Target, a T9SS type A sorting domain-containing protein from Bacteroidales: MENQTTTSCFSVFPNPATNNIRIASPVRISKAHIVNTEGQIVKTMIVNDYNLEMNAKNLISGLYILQIYVSSELFIQRIIILN

Starting design, an 89-residue minibinder: ESLKEKIKKAIEELIKAAELPPEILEKLLKILEENGLYEQIEKNLEEAKESGVDPSLAITVKIDGINIDIKVNKDEIDITLKDKTIRIR

The site comprised target strand residues Lys31, His33 and Val42 to Ile46, and loop residues Glu38, Gln40, Ile41, Val47, Asp49 and Asn58. The binder's first strand paired with the target backbone at Val42, Thr44 and Ile46, with further contacts from its second and third helices. All structures and binding outcomes were computed predictions, not measurements. Each mutant was built from and compared with the best design so far, termed the reference.

The first mutant combined Gln40 to Val, Asn44 to Tyr and Ile59 to Lys. Binder Gln40, in the third helix, had rested against target Ile41 and hydrogen-bonded to Thr44. Its helix neighbour Asn44 had made no steady contact, and first-strand Ile59 had grazed target Thr44. Scoring the combination suggested poorer binding. The mutant could not be placed reliably on the target, and no single mutation could be blamed.

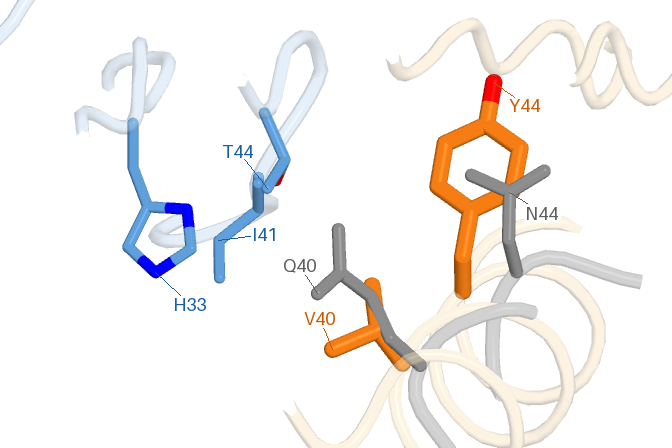
Gln40 to Val and Asn44 to Tyr, overlaid on the earlier pose near target His33, Ile41 and Thr44, with old side chains gray, new ones orange and target residues blue. Each close-up shows one of several predicted models, with close polar atoms joined by dashes; the discussion ignores those that don't recur across predictions.

Next came Asn35 to Trp, Leu57 to Trp and Thr60 to Gln together. Binder Asn35, in the second helix, had hydrogen-bonded to target Lys31 and touched Ile46. In the first strand, Leu57 had lain against target Ile41 and Val42, while Thr60 had paired with the backbone of Thr44 and Ile46 and touched Met45. According to the model, the set likely diminished binding. No dependable pose emerged. Two bulky indole rings may have crowded the interface, but the mutations were not separated.

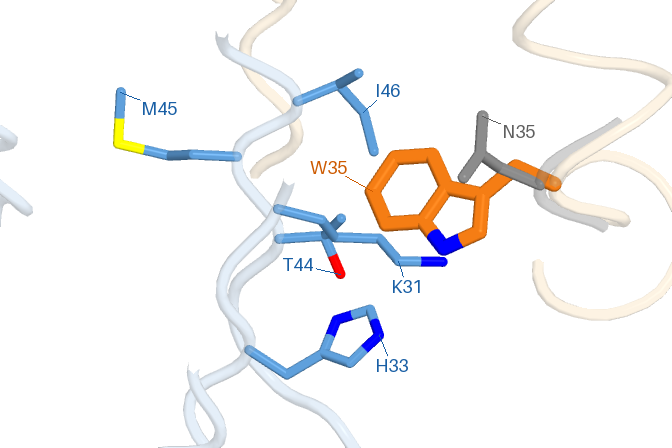
Asn35 to Trp, overlaid on the earlier pose near target Lys31, His33 and Ile46.

Binder Ile59, only marginally in contact with target Thr44, was changed to Phe alone. The Phe59 form was predicted to grip the target less tightly. Its placement was again uncertain, possibly because the ring disturbed the packing that positioned the first strand.

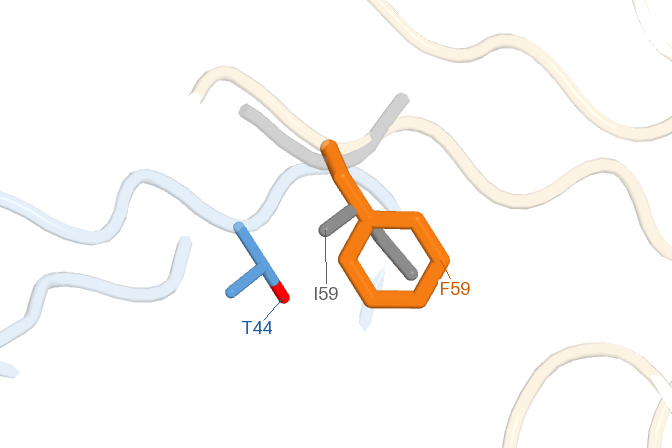
Ile59 to Phe beside target Thr44.

Binder Lys71, in the second strand, had brushed target Asn58 and was changed to Asn. This mutant was predicted to be the stronger binder and became the reference. Asn71 made no steady target contact, but binder Lys62 now lay against target Asp49. Removing a positive charge may have suited a site bearing lysines, although the contacts did not establish this.

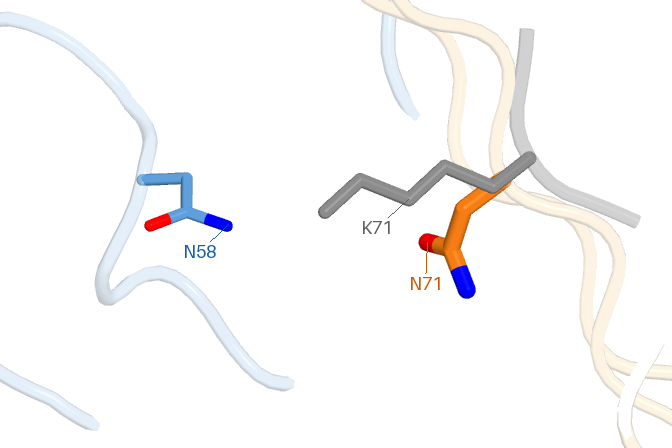
Lys71 to Asn beside target Asn58.

Binder Gln40, which contacted target Ile41 and Thr44, was shortened to Ser. Scoring this mutation suggested weaker binding. Ser40 kept neither contact, presumably because its hydroxyl could not reach across from the helix.

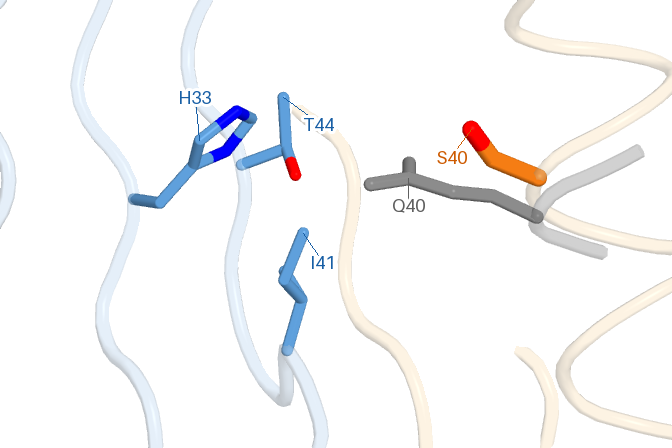
Gln40 to Ser near target His33, Ile41 and Thr44.

Binder Leu57, seated against target Ile41 and Val42, was replaced with Phe. The model indicated that this likely reduced binding. Phe57 retained both partners, but binder Gln40 lost its hold on target Ile41 and Thr44. The larger ring may have displaced Gln40 from the patch they shared.

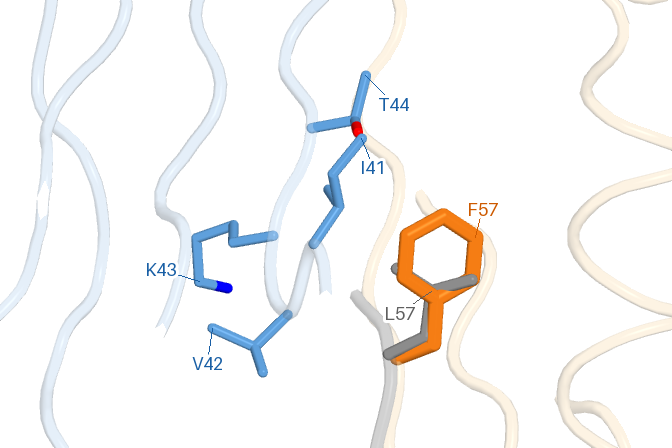
Leu57 to Phe against target Ile41 to Thr44.

In the binder's second helix, Ile31 had touched target Ile46 and was trimmed to Val. The Val31 form was predicted to grip about as tightly, and the reference was kept. Val31 still reached Ile46, although binder Lys62 lost contact with target Asp49. A slightly smaller hydrophobic side chain apparently sufficed.

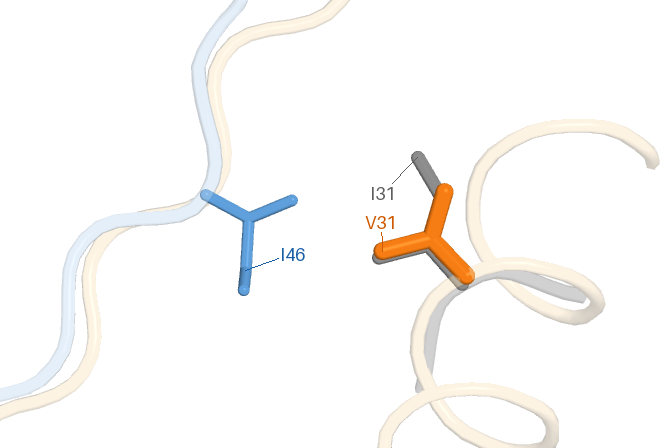
Ile31 to Val against target Ile46.

Binder Ile59, at the fringe of target Thr44, was next changed to Leu. The mutant was computed to be the weaker binder. Leu59 met Thr44 more fully, but binder Gln40 and Leu57 both lost target Ile41. Together with the Phe result, this suggested that the β-branched shape of Ile, well suited to strands, helped keep neighbouring residues in position.

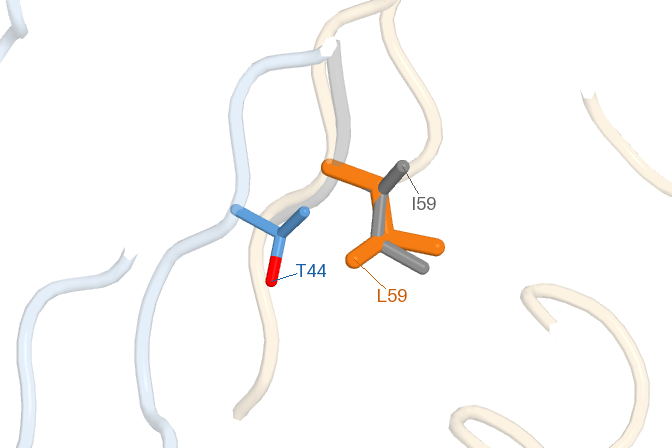
Ile59 to Leu beside target Thr44.

Binder Pro55, in the loop before the first strand, had no steady target contact and was changed to His. Scoring the mutation suggested better binding, and it was carried forward. His55 lay against target Gln40 and hydrogen-bonded to it. The imidazole probably helped by supplying polar groups that the proline side chain lacked.

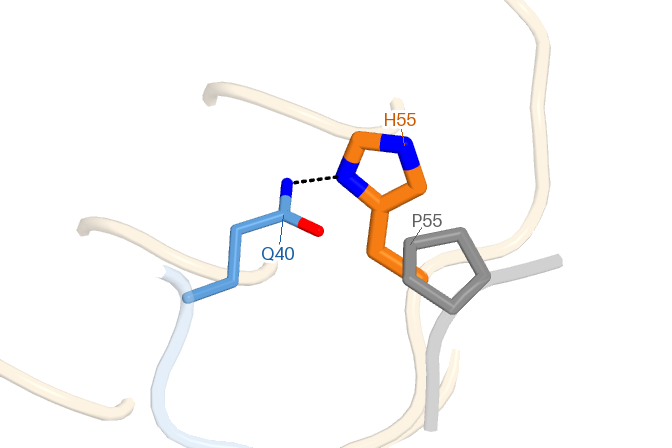
Pro55 to His beside target Gln40.

Binder Thr60, paired with the backbone of target Thr44 and Ile46 and touching Met45, was changed to Glu. By the model's account this likely enhanced binding, and the mutant became the reference. Glu60 kept the same contacts, while a salt bridge that binder Lys62 had formed with target Asp49 disappeared. The contacts did not explain the gain, though a negative charge may have complemented nearby target Lys43.

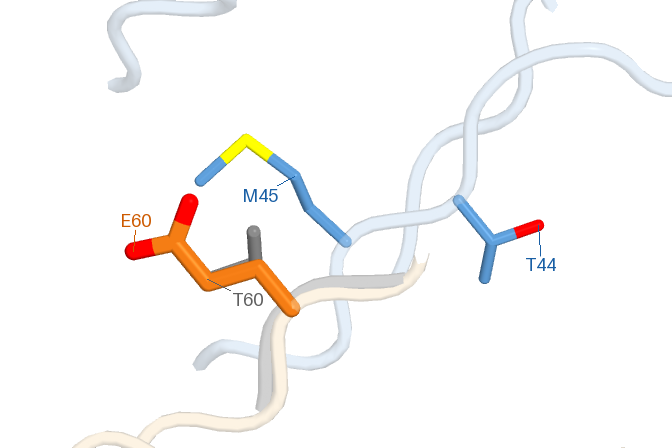
Thr60 to Glu beside target Thr44 and Met45.

Binder Gln40, still contacting target Ile41 and Thr44, was changed to Glu. The Glu40 form was expected to hold the target about as tightly and was not adopted. It preserved the Ile41 contact and the Thr44 hydrogen bond, and also leaned on Thr44. Set beside Ser, this implied that reach and hydrogen bonding mattered more here than charge.

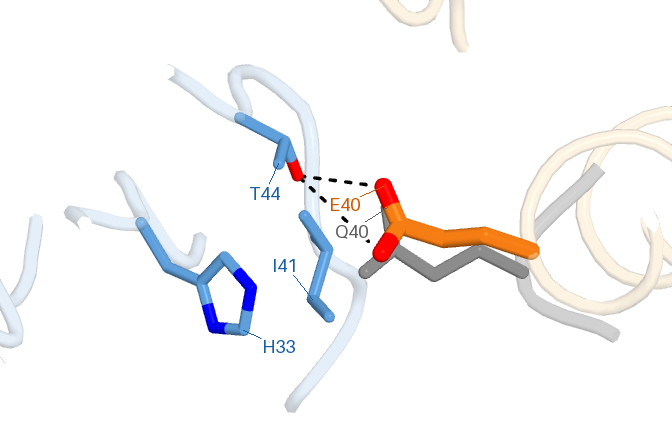
Gln40 to Glu near target His33, Ile41 and Thr44.

Binder Glu60, paired with target Thr44 and Ile46 and lying on Met45, was then changed to Phe. This mutant was the weaker binder in the prediction. Phe60 kept those contacts and added target Val47, and the salt bridge from binder Lys62 to target Asp49 returned. However, binder His55 lost a hydrogen bond it had been making to target Glu38. The extra hydrophobic contact may not have offset the loss of that bond and of the negative charge.

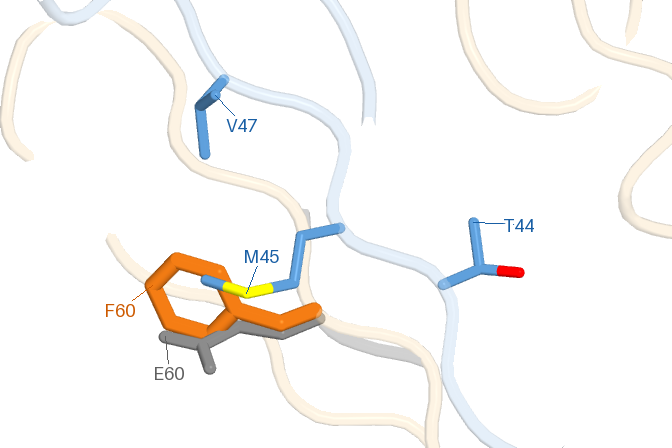
Glu60 to Phe near target Thr44, Met45 and Val47.

Binder Lys62, whose backbone hydrogen-bonded to that of target Ile46, was changed to Pro. Scoring this mutation suggested far poorer binding. Pro62 touched target Met45 and Val47, and binder Glu60 gained a salt bridge to Lys43, but the Ile46 bond was gone. Binder Gln40, His55 and Leu57 also lost target Ile41, Glu38 and Val42, respectively. Proline has no backbone NH and fits strands poorly, so it probably broke the end of the pairing and shifted the rest.

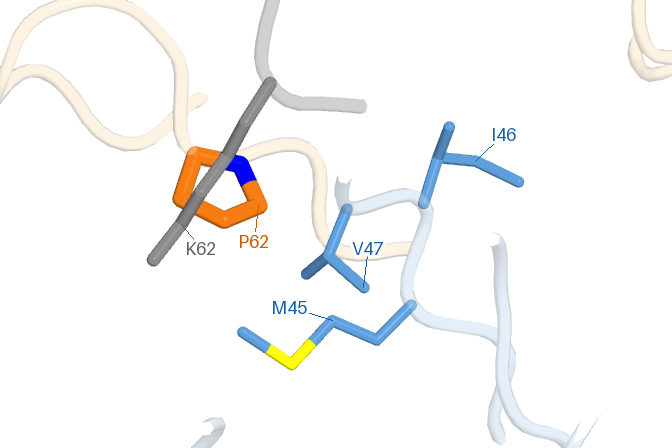
Lys62 to Pro near target Met45, Ile46 and Val47.

Binder Val61, a first-strand residue resting on target Ile46, was enlarged to Ile. The model indicated that this likely had little effect on binding, and the reference stood. Ile61 made the same contact, so its extra carbon appeared to be tolerated without benefit.

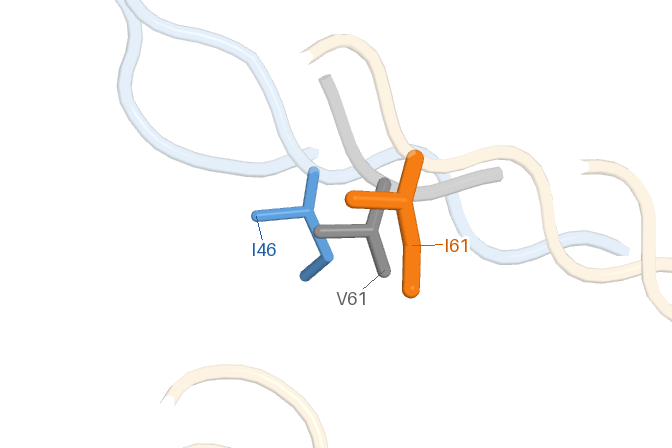
Val61 to Ile against target Ile46.

Binder Asn35, hydrogen-bonded to target Lys31 and touching Ile46, was changed to Asp. The Asp35 form was predicted to grip about equally well and was not retained. The hydrogen bond became a salt bridge, and the Ile46 contact remained. The cost of drawing water away from a charged pair may have cancelled its added attraction.

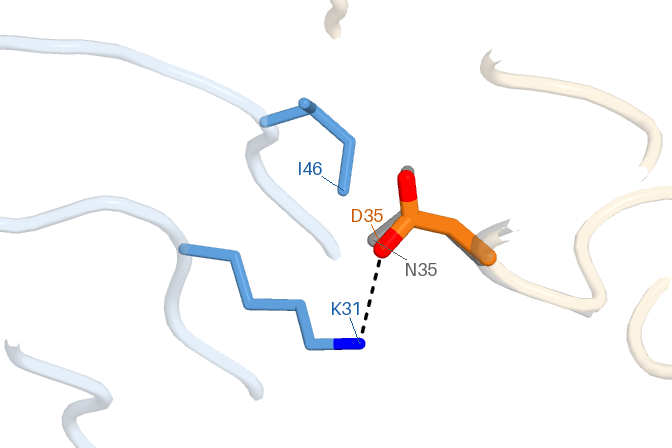
Asn35 to Asp near target Lys31 and Ile46.

Glu33 to Ser, Ala58 to Asp and Glu60 to Phe were then introduced together. Binder Glu33, in the second helix, had made no steady target contact. Ala58 had paired with the backbone of target Val42 and Thr44, and Glu60 with that of Thr44 and Ile46 while touching Met45. The triple mutant was predicted to be the stronger binder, and all three mutations were carried forward. Ser33 made no steady contact, while Asp58 kept the pairing and added a salt bridge to target Lys43. Phe60 again reached Val47, with the Lys62 bridge to target Asp49 restored and the His55 bond to target Glu38 lost. Since Phe60 alone had been unfavourable, the gain seemed to require at least one of the other mutations. Asp58 plausibly replaced the charge given up at position 60, but it was not tested alone.

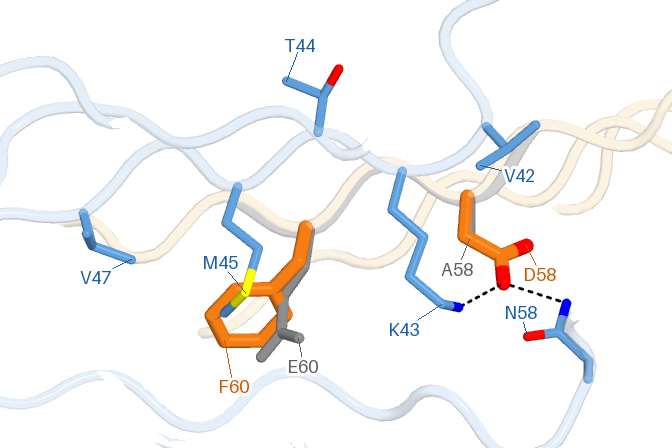
Glu60 to Phe and Ala58 to Asp near target Val42 to Met45 and Val47.

Leu57 to Phe was repeated on this reference, in which the leucine still lay against target Ile41 and Val42. Scoring it suggested poorer binding. As before, Phe57 kept both partners while binder Gln40 lost target Ile41 and Thr44, supporting the inference that a ring crowded this patch.

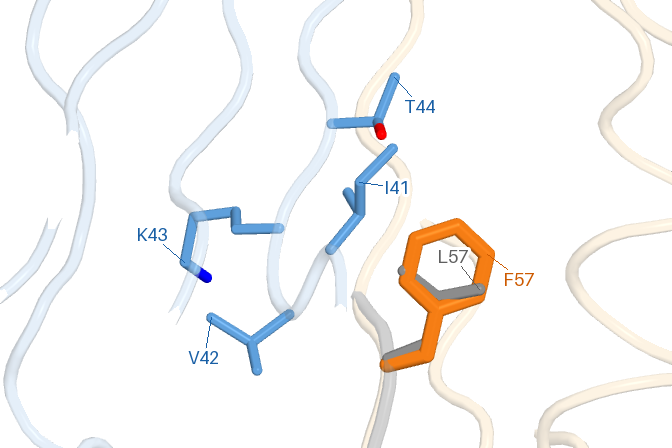
Leu57 to Phe against target Ile41 to Thr44.

Binder loop residue Ser56, in faint contact with target Ile41 and Val42, was changed to Lys. According to the model, binding was likely about unchanged, and the mutation was dropped. Lys56 only skimmed Val42, consistent with a peripheral position.

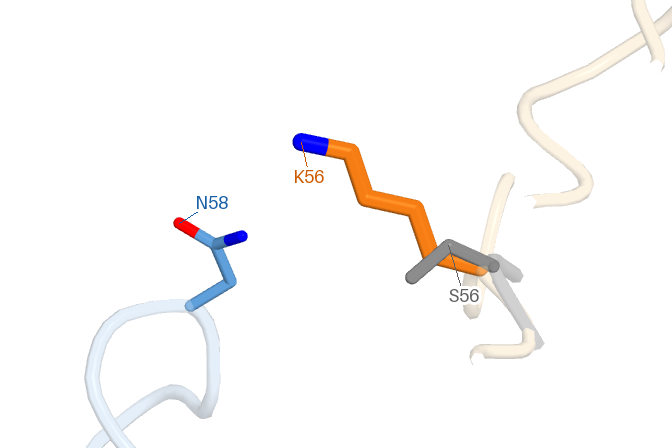
Ser56 to Lys, shown with target Asn58.

Binder Val61, against target Ile46, was changed to Thr. The Thr61 form was predicted to grip less tightly. It still touched Ile46 and hydrogen-bonded to its backbone, but binder Lys62 lost both its own backbone bond to Ile46 and its salt bridge to target Asp49. The hydroxyl may have competed with the strand pairing, which nonpolar Val and Ile left intact.

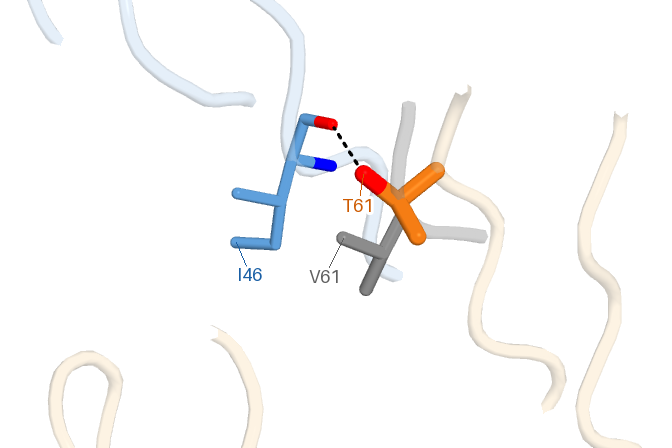
Val61 to Thr against target Ile46.

The best design overall differed from the start by Glu33 to Ser, Pro55 to His, Ala58 to Asp, Thr60 to Phe and Lys71 to Asn. It had a confidently modelled interface and was predicted to bind far better than the starting design.

Final design: ESLKEKIKKAIEELIKAAELPPEILEKLLKILSENGLYEQIEKNLEEAKESGVDHSLDIFVKIDGINIDINVNKDEIDITLKDKTIRIR

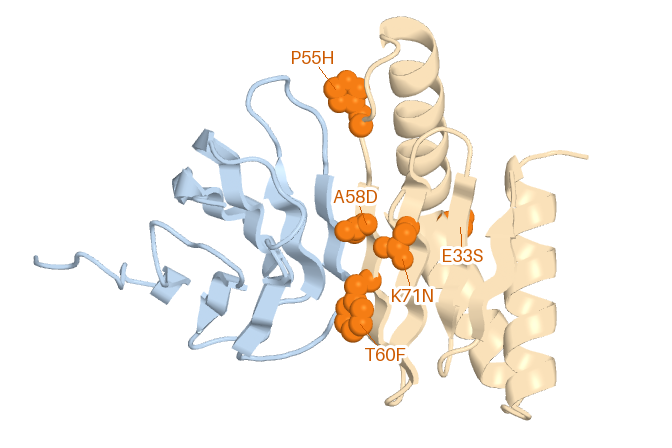
The whole final complex, with the target pale blue, the binder pale orange and the side chains that differ from the start as orange spheres.

Overall, the predictions favoured an unbroken strand pairing between binder positions 58, 60 and 62 and target Val42, Thr44 and Ile46. Around it, they favoured moderately sized aliphatic side chains: Leu57 against target Ile41 and Val42, Ile at 59, and Ile or Val at 31 and 61 against target Ile46. The preferred polar residues were Gln or Glu at 40 for target Thr44, Asn or Asp at 35 for target Lys31, and His55 for target Gln40, with Asn preferred to Lys at 71. The best designs carried an acidic residue near target Lys43, either Glu60 or Asp58, and Phe60 over target Met45 and Val47 was favoured only together with Asp58 and Ser33. The predictions argued against Phe at 57, Phe or Leu at 59, a short side chain at 40, a hydroxyl at 61 and, most strongly, proline at 62 in the pairing strand.